Q: What is the target, and where is the binder meant to sit?

A: It is a nucleotidyltransferase from Phaeodactylibacter xiamenensis, possibly just one domain. The site is mostly helical, with hydrophobic side chains lying beside acidic ones. All structures and outcomes here are computed predictions, untested by experiment.

Q: The target sequence is: MQLKQQHIDIIQRYFSQQPVKRAYLFGSYAKAEADANSDVDILVDLEYKEGIGLLFIEMQLALEDLLKKKVDLVSTKALSKHIAPLIEKDKRLIYEK

The starting binder, a nanobody, is: QVQLVESGGGLVQAGGSLRLSCAASGISEIILAMAWYRQDPGKQRALVARITYSGYPFYDDSVKGRFTISRDNAKNTVHLQMNSLKPEDTAVYYCNAIPFRNRPHYWGQGTQVTVSS

Computed backbone of the complex, before any changes:
Amino acid sequence: MQLKQQHIDIIQRYFSQQPVKRAYLFGSYAKAEADANSDVDILVDLEYKEGIGLLFIEMQLALEDLLKKKVDLVSTKALSKHIAPLIEKDKRLIYEK
Amino acid sequence: QVQLVESGGGLVQAGGSLRLSCAASGISEIILAMAWYRQDPGKQRALVARITYSGYPFYDDSVKGRFTISRDNAKNTVHLQMNSLKPEDTAVYYCNAIPFRNRPHYWGQGTQVTVSS
Repeated sequence: MQLKQQHIDIIQRYFSQQPVKRAYLFGSYAKAEADANSDVDILVDLEYKEGIGLLFIEMQLALEDLLKKKVDLVSTKALSKHIAPLIEKDKRLIYEK
Repeated sequence: QVQLVESGGGLVQAGGSLRLSCAASGISEIILAMAWYRQDPGKQRALVARITYSGYPFYDDSVKGRFTISRDNAKNTVHLQMNSLKPEDTAVYYCNAIPFRNRPHYWGQGTQVTVSS
């Protein structure tokens, strides 16, 4: 199962109002292997500014409200060296400022 | 201790307006989000609207275009402007707050909104 275009449009519209440079799907939705209960895994490349920690948590909550799905939001700077190559393999660009 | 105090409920004719207010006290950290929920008899509370600390609002589809949520971060207050009210909007409305750390939900005692036909 792929993420529907209406959800991609919601994500794009939301991120256009946020300090986000780029966003990617990864995980089961990026691989078209998701089911109705799958988390939406999103990798974001942030514009870092004061208060970004609070804003990051706000963005995850807001996306969950908008998509009516559980969202796992991950920043590019939070990726470990062991996990980053796995995500790079499967990620798909969904938003760029 | 932590208290959320709602006000602004009451009886109004269909097509009318109400403004709900909620003040949070006893929370010393940033409140990540404030929200209004409604409860119908015998049902679980349902989210009506939420607003984040940065001011991003969310609305249930049934109230979009009619209700407006806002907050004042300095006073830890949240408001719900309810316009074009319908009998279906009749419910007990609860204020909700999610602090940034530890993330327990805090709830008000509720305020009744009754819309007569």

With each chain numbered sequentially rather than by an antibody scheme, how do they meet?

A: The binder's CDR1 and CDR3 loops rest against target L54, I57, E58 and L61. CDR2 runs from target L54 to L66 and reaches Y14. Its S54 hydrogen-bonds to target E58, and its R50 forms a salt bridge with target D65. This design is the first baseline, and each mutant is compared with the baseline of the moment.

Q: Take F to Y at position 100 in CDR3, where the ring lies against target L54 and I57. Might this mutant be expected to bind more poorly?

A: No; binding should be similar. Y100 touches the same residues, so the hydroxyl seems to add little. The baseline stays.

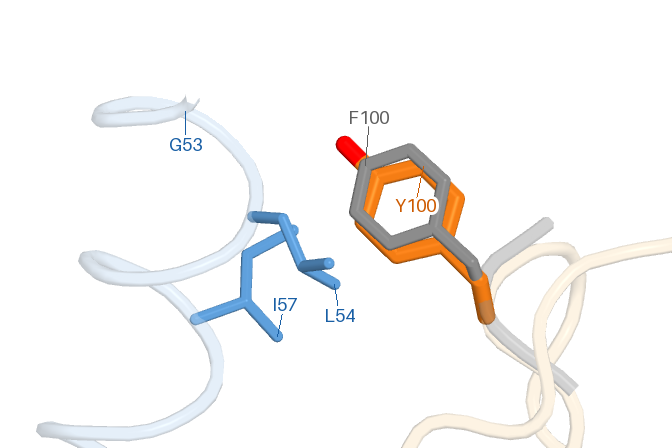
F to Y at position 100 near target G53, L54 and I57, with the old side chain gray, the new one orange and target residues blue. Throughout, dashed lines are the polar contacts of just the one model drawn; the text counts only contacts that most of the models share.

Q: In CDR2, T52 packs against and hydrogen-bonds to target E58, Y53 touches target L54, and Y56 meets target Y14, A62 and L66. True or false: combining T to S at position 52, Y to H at position 53 and Y to N at position 56 would boost predicted affinity.

A: False; it falls sharply, and no reliable binding pose emerges. All three side chains shrink, probably costing packing, but this mutant cannot single one out.

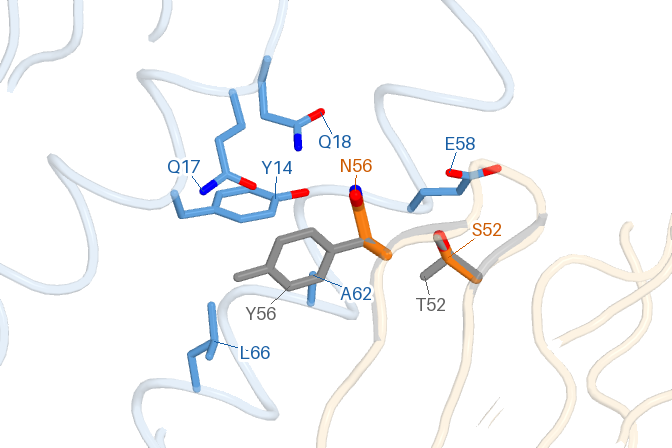
Y to N at position 56 and T to S at position 52, overlaid on the baseline pose near target Y14, E58, A62 and L66.

Q: Is Y to N at position 56 alone, replacing the ring against target Y14, A62 and L66, expected to be affinity-enhancing or affinity-reducing?

A: Expected to be strongly reducing, with the binder's placement left uncertain. A short polar amide is probably poor cover for this hydrophobic patch.

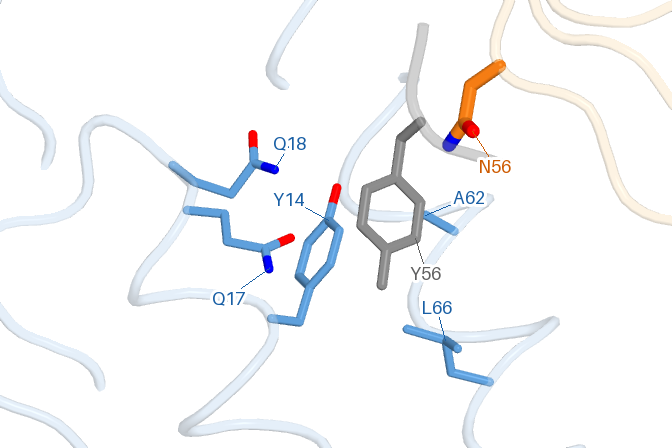
Y to N at position 56 near target Y14, A62 and L66.

Q: Binder Y53 leans on target L54. Might Y to L at position 53 be expected to weaken binding?

A: Yes, much poorer binding is expected, and there is no dependable pose. Hydrophobicity alone seems insufficient here; leucine may lack the reach or flat shape of tyrosine.

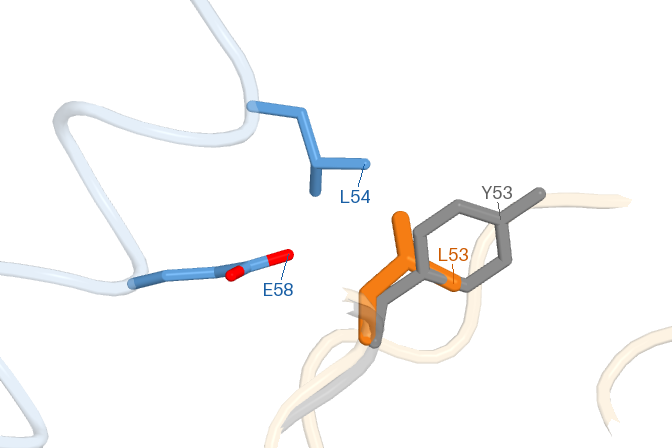
Y to L at position 53, overlaid on the baseline pose near target L54 and E58.

Q: In CDR2, R50 touches target L61 and pairs with target D65. True or false: R to V at position 50 would raise predicted affinity.

A: False; it drops steeply, and the binder finds no convincing position. Valine is short and uncharged, so losing the salt bridge is a likely cause.

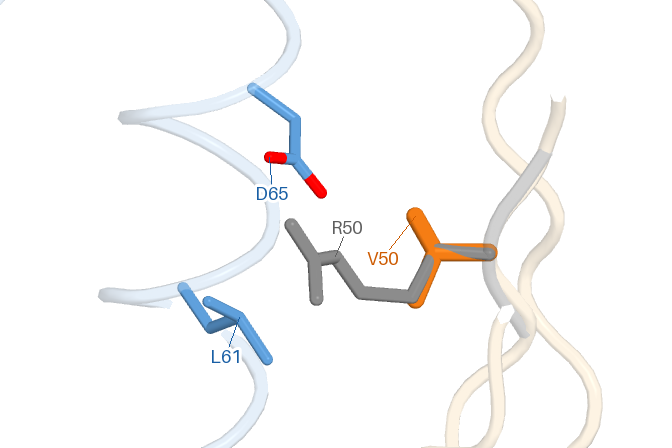
R to V at position 50, overlaid on the baseline pose near target L61 and D65.

Q: In CDR1, L32 nestles against target I57, E58 and L61. Is L to D at position 32 expected to enhance or reduce affinity?

A: Expected to reduce it greatly, leaving no trustworthy pose. Aspartate would put a negative charge against hydrophobic side chains and beside target E58, both probably costly.

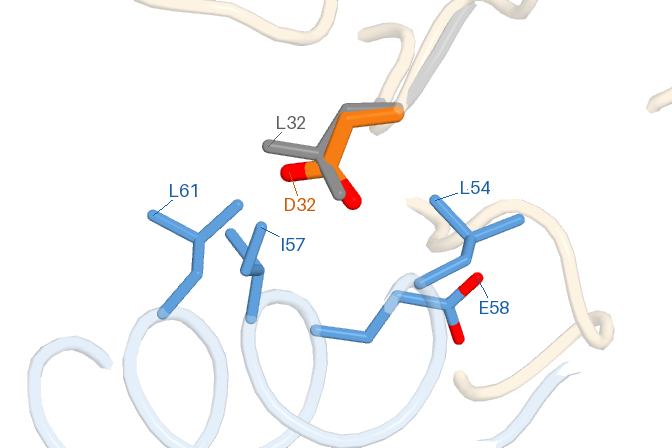
L to D at position 32, overlaid on the baseline pose near target I57, E58 and L61.

Q: Might Y to R at position 53, replacing the ring on target L54, be expected to give poorer binding?

A: No; binding should be about the same. R53 still touches target L54 and adds packing and a salt bridge with target E58. Binder R50 gains packing on target D65, while binder Y56 loses target A62. Arginine and tyrosine both have long reach and a polar tip, which may be what leucine lacks. The baseline keeps tyrosine.

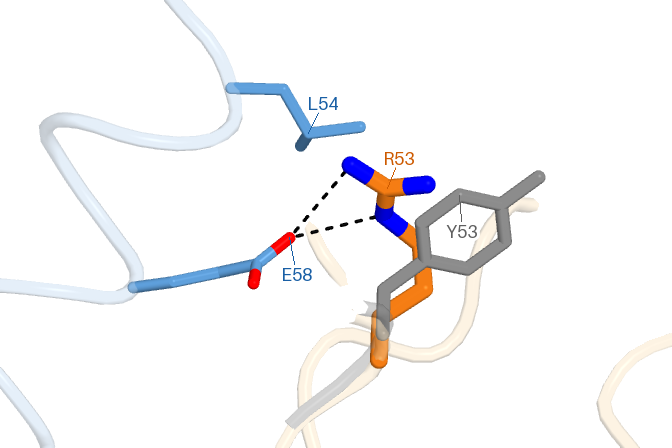
Y to R at position 53 near target L54 and E58.

Q: True or false: R to N at position 50, replacing the arginine that meets target L61 and D65, would boost predicted affinity.

A: False; it goes far down, with no well-defined pose. Asparagine is polar but, like valine, short and neutral, which suggests that this position needs length, positive charge or both.

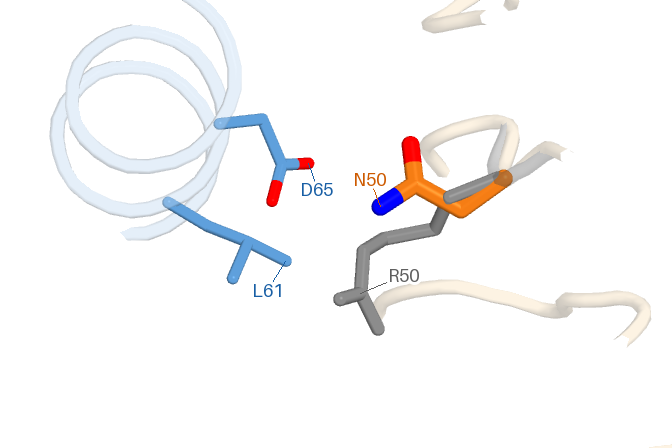
R to N at position 50, overlaid on the baseline pose near target L61 and D65.

Q: Binder T52 packs against target E58 and hydrogen-bonds to it. Is T to F at position 52 expected to be affinity-enhancing or affinity-reducing?

A: Expected to be enhancing. The hydrogen bond goes, but F52 spreads across target E58, L61 and A62, while binder L32 and R50 lose touch with that L61. Covering more nonpolar helix surface apparently outweighs the lost bond. This mutant becomes the baseline.

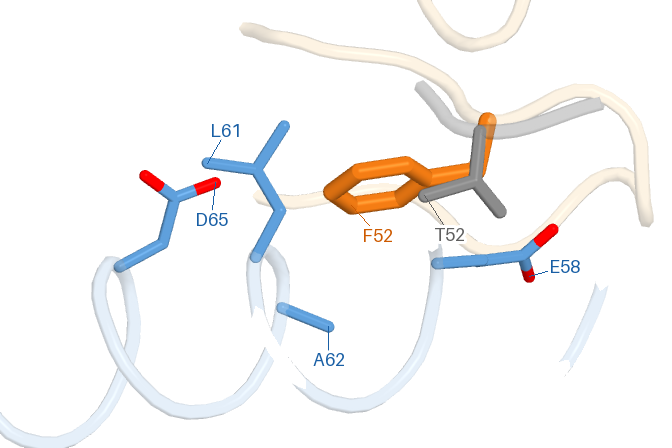
T to F at position 52 near target E58, L61, A62 and D65.

Q: In CDR2, F58 lies against target D65 and L66. Might F to L at position 58 be expected to weaken binding?

A: No; similar binding is expected. L58 keeps both partners and reaches target A62, which binder Y56 lets go, and the binder's framework L47 now touches target D65. A ring seems unnecessary here, but the mutation is not kept.

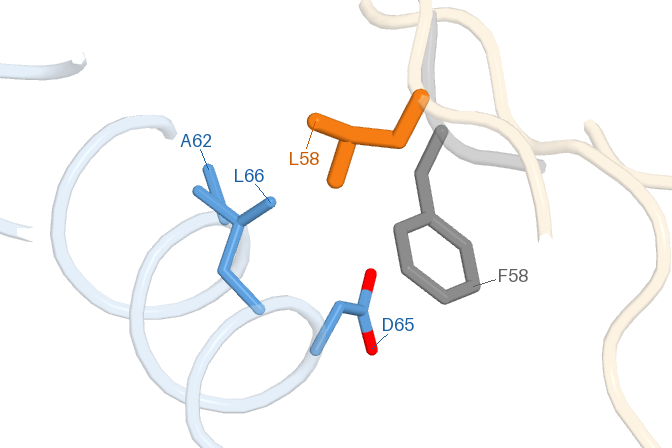
F to L at position 58 near target A62, D65 and L66.

Q: Binder L32 now touches target I57 and E58. True or false: L to R at position 32 would increase predicted affinity.

A: False; it decreases sharply, and the pose becomes uncertain. Although target E58 offers an opposite charge, arginine fares badly, as aspartate does. The spot probably favors a compact, nonpolar side chain.

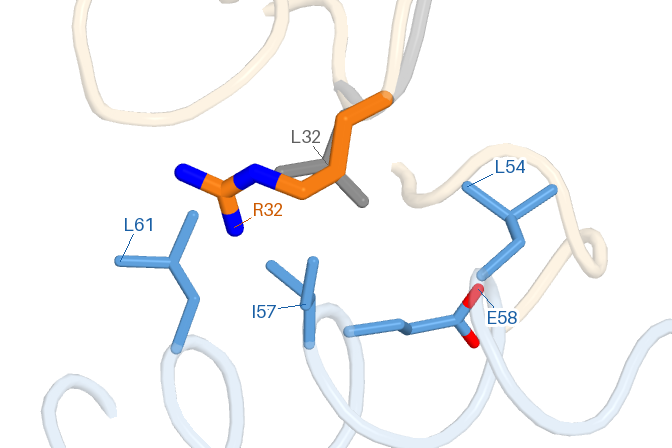
L to R at position 32, overlaid on the baseline pose near target I57, E58 and L61.

Q: In CDR1, I30 rests on target L54. Is I to W at position 30 expected to enhance or reduce affinity?

A: Expected to reduce it greatly, with no credible pose. Tryptophan is also hydrophobic, so its bulk may be the trouble, crowding the target or distorting the loop.

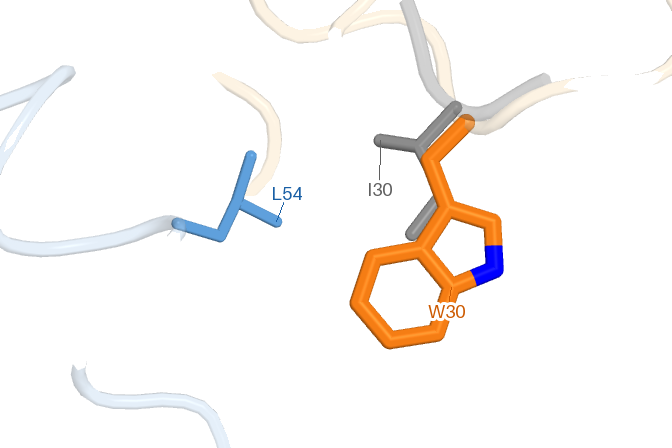
I to W at position 30 near target L54.

Q: Might F to V at position 58, replacing the ring against target D65 and L66, be expected to give poorer binding?

A: No; it should bind better. V58 keeps both partners, and binder Y56 loses target A62. These contacts don't explain why valine helps when leucine does not, though its smaller, beta-branched shape may suit the local backbone. The new baseline carries F52 and V58.

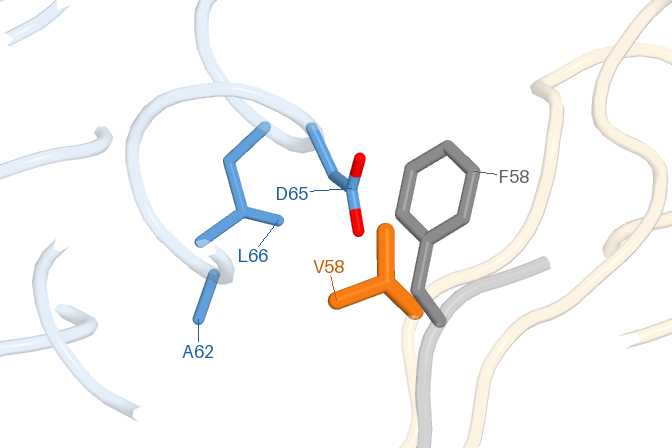
F to V at position 58 near target A62, D65 and L66.

Q: In CDR2, G55 has no consistent contact with the target. True or false: G to M at position 55 would boost predicted affinity.

A: False; it stays about level. M55 makes no lasting contact either, although binder Y53 gains a backbone hydrogen bond with target E58. The side chain probably points away from the interface, and the baseline is unchanged.

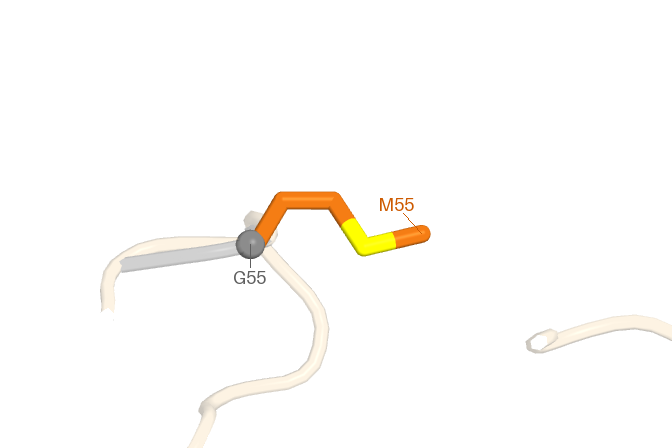
G to M at position 55, with no target residue close enough to be drawn.

Q: In this baseline, binder Y56 touches only target Y14. Is Y to F at position 56 expected to be affinity-enhancing or affinity-reducing?

A: Expected to be neither, even though F56 reaches target A62 and L66 as well as Y14. Taken with the asparagine mutant, this suggests that the ring matters and the hydroxyl is dispensable. Tyrosine stays.

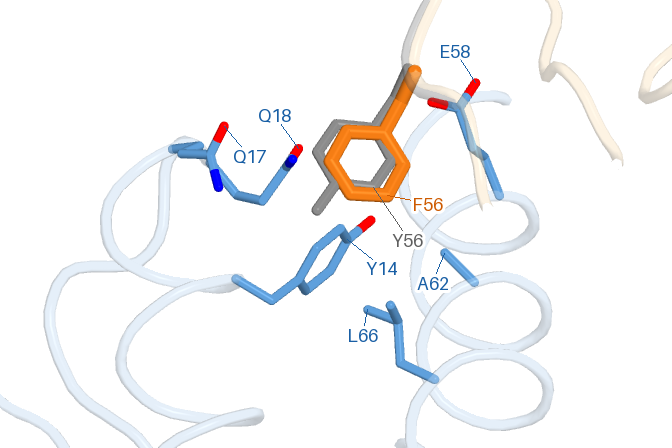
Y to F at position 56 near target Y14, A62 and L66.

Q: Binder L32 now touches target E58, R50 packs and pairs with target D65, and F52 covers target E58, L61 and A62. Might combining L to H at position 32, R to H at position 50 and F to L at position 52 be expected to weaken binding?

A: Yes, far weaker binding is expected, without a reliable pose. The mutant makes a nonpolar position polar, probably loses the salt bridge and removes a ring. Any of these could contribute.

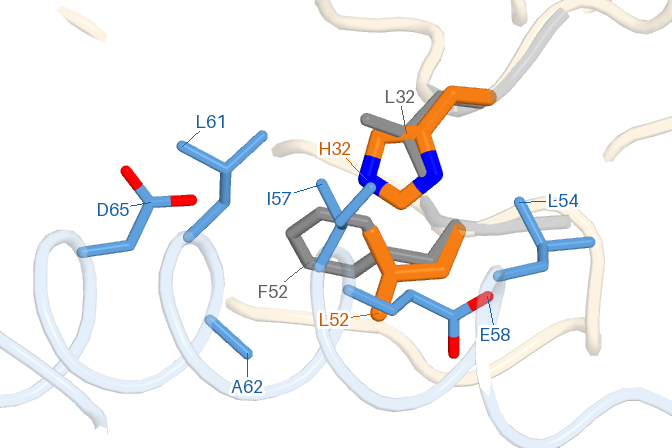
L to H at position 32 and F to L at position 52, overlaid on the baseline pose near target I57, E58, L61 and A62.

Q: True or false: F to I at position 100, replacing the ring on target L54 and I57, would raise predicted affinity.

A: False; it barely moves. I100 meets the same residues, so sizable hydrophobic side chains seem to serve here with or without a ring. The baseline holds.

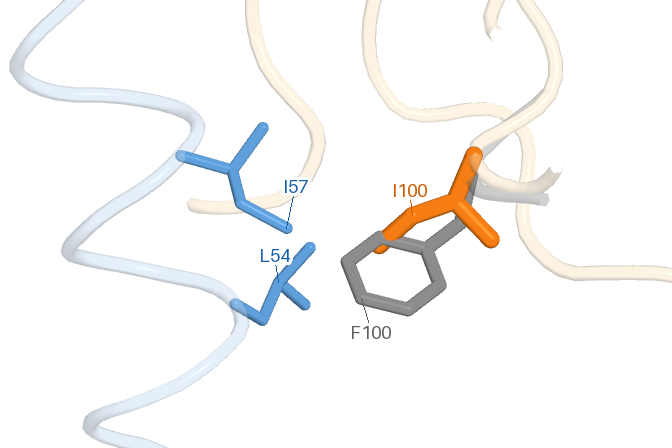
F to I at position 100 near target L54 and I57.

Q: Binder F100 touches target L54 and I57, while I31 in CDR1 and P104 in CDR3 have no persistent target contact. Is combining I to V at position 31, F to Y at position 100 and P to V at position 104 expected to enhance or reduce affinity?

A: Expected to enhance it, and all three mutations are kept. Y100 has the same partners, neither valine steadily touches the target, and binder Y53 gains a backbone hydrogen bond with target E58. That bond also appears in the neutral M55 mutant, and Y100 alone is neutral on the starting design. The loops may settle differently, but the contacts don't explain the gain, and no single mutation can take credit.

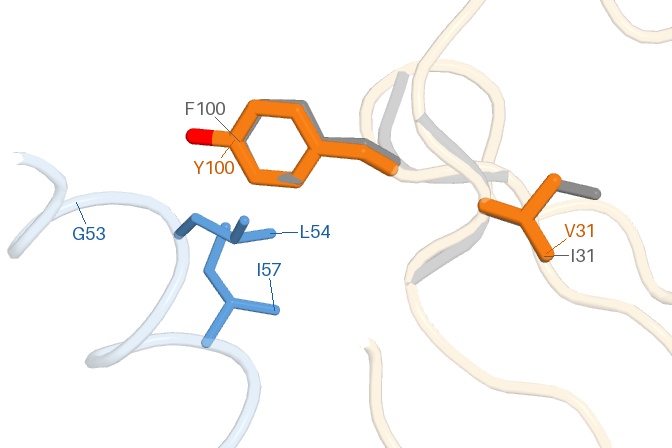
F to Y at position 100 and I to V at position 31, with target G53, L54 and I57.

Q: Which design is best overall?

A: That last mutant, with V31, F52, V58, Y100 and V104. It is predicted to bind far better than the start, with a confidently modelled interface. Its framework L47 touches target D65, its D60 forms a salt bridge with target K68, and its R103 rests on target I57.

Its sequence is: QVQLVESGGGLVQAGGSLRLSCAASGISEIVLAMAWYRQDPGKQRALVARIFYSGYPVYDDSVKGRFTISRDNAKNTVHLQMNSLKPEDTAVYYCNAIPYRNRVHYWGQGTQVTVSS

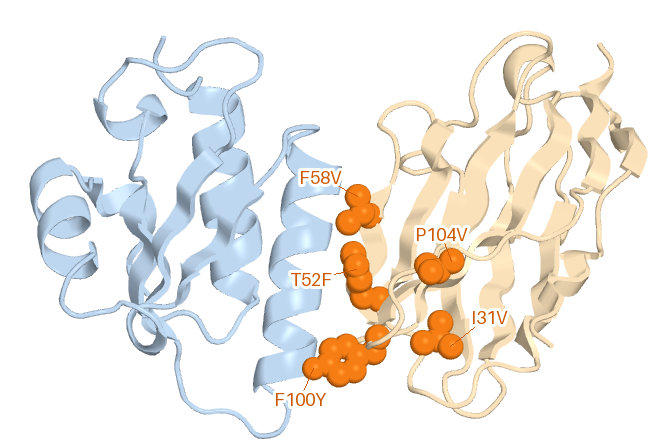
The whole final complex, with the target pale blue, the binder pale orange and side chains that differ from the start as orange spheres.

Q: What does this target want from a binder?

A: The predictions favor nonpolar cover along the target helix, supported by polar links to its acidic residues. On the binder, that means moderately sized hydrophobic residues at positions 30 and 32, against target L54, I57 and L61, and phenylalanine at 52 across target E58, L61 and A62. They favor arginine at 50 for target D65, a long residue such as tyrosine or arginine at 53, a ring at 56 by target Y14, and valine at 58 by target D65 and L66. Binder S54, never varied, hydrogen-bonds to target E58. Position 100 accepts phenylalanine, tyrosine or isoleucine.

They disfavor tryptophan at 30, either charge at 32, short neutral residues at 50, leucine at 53 and asparagine at 56.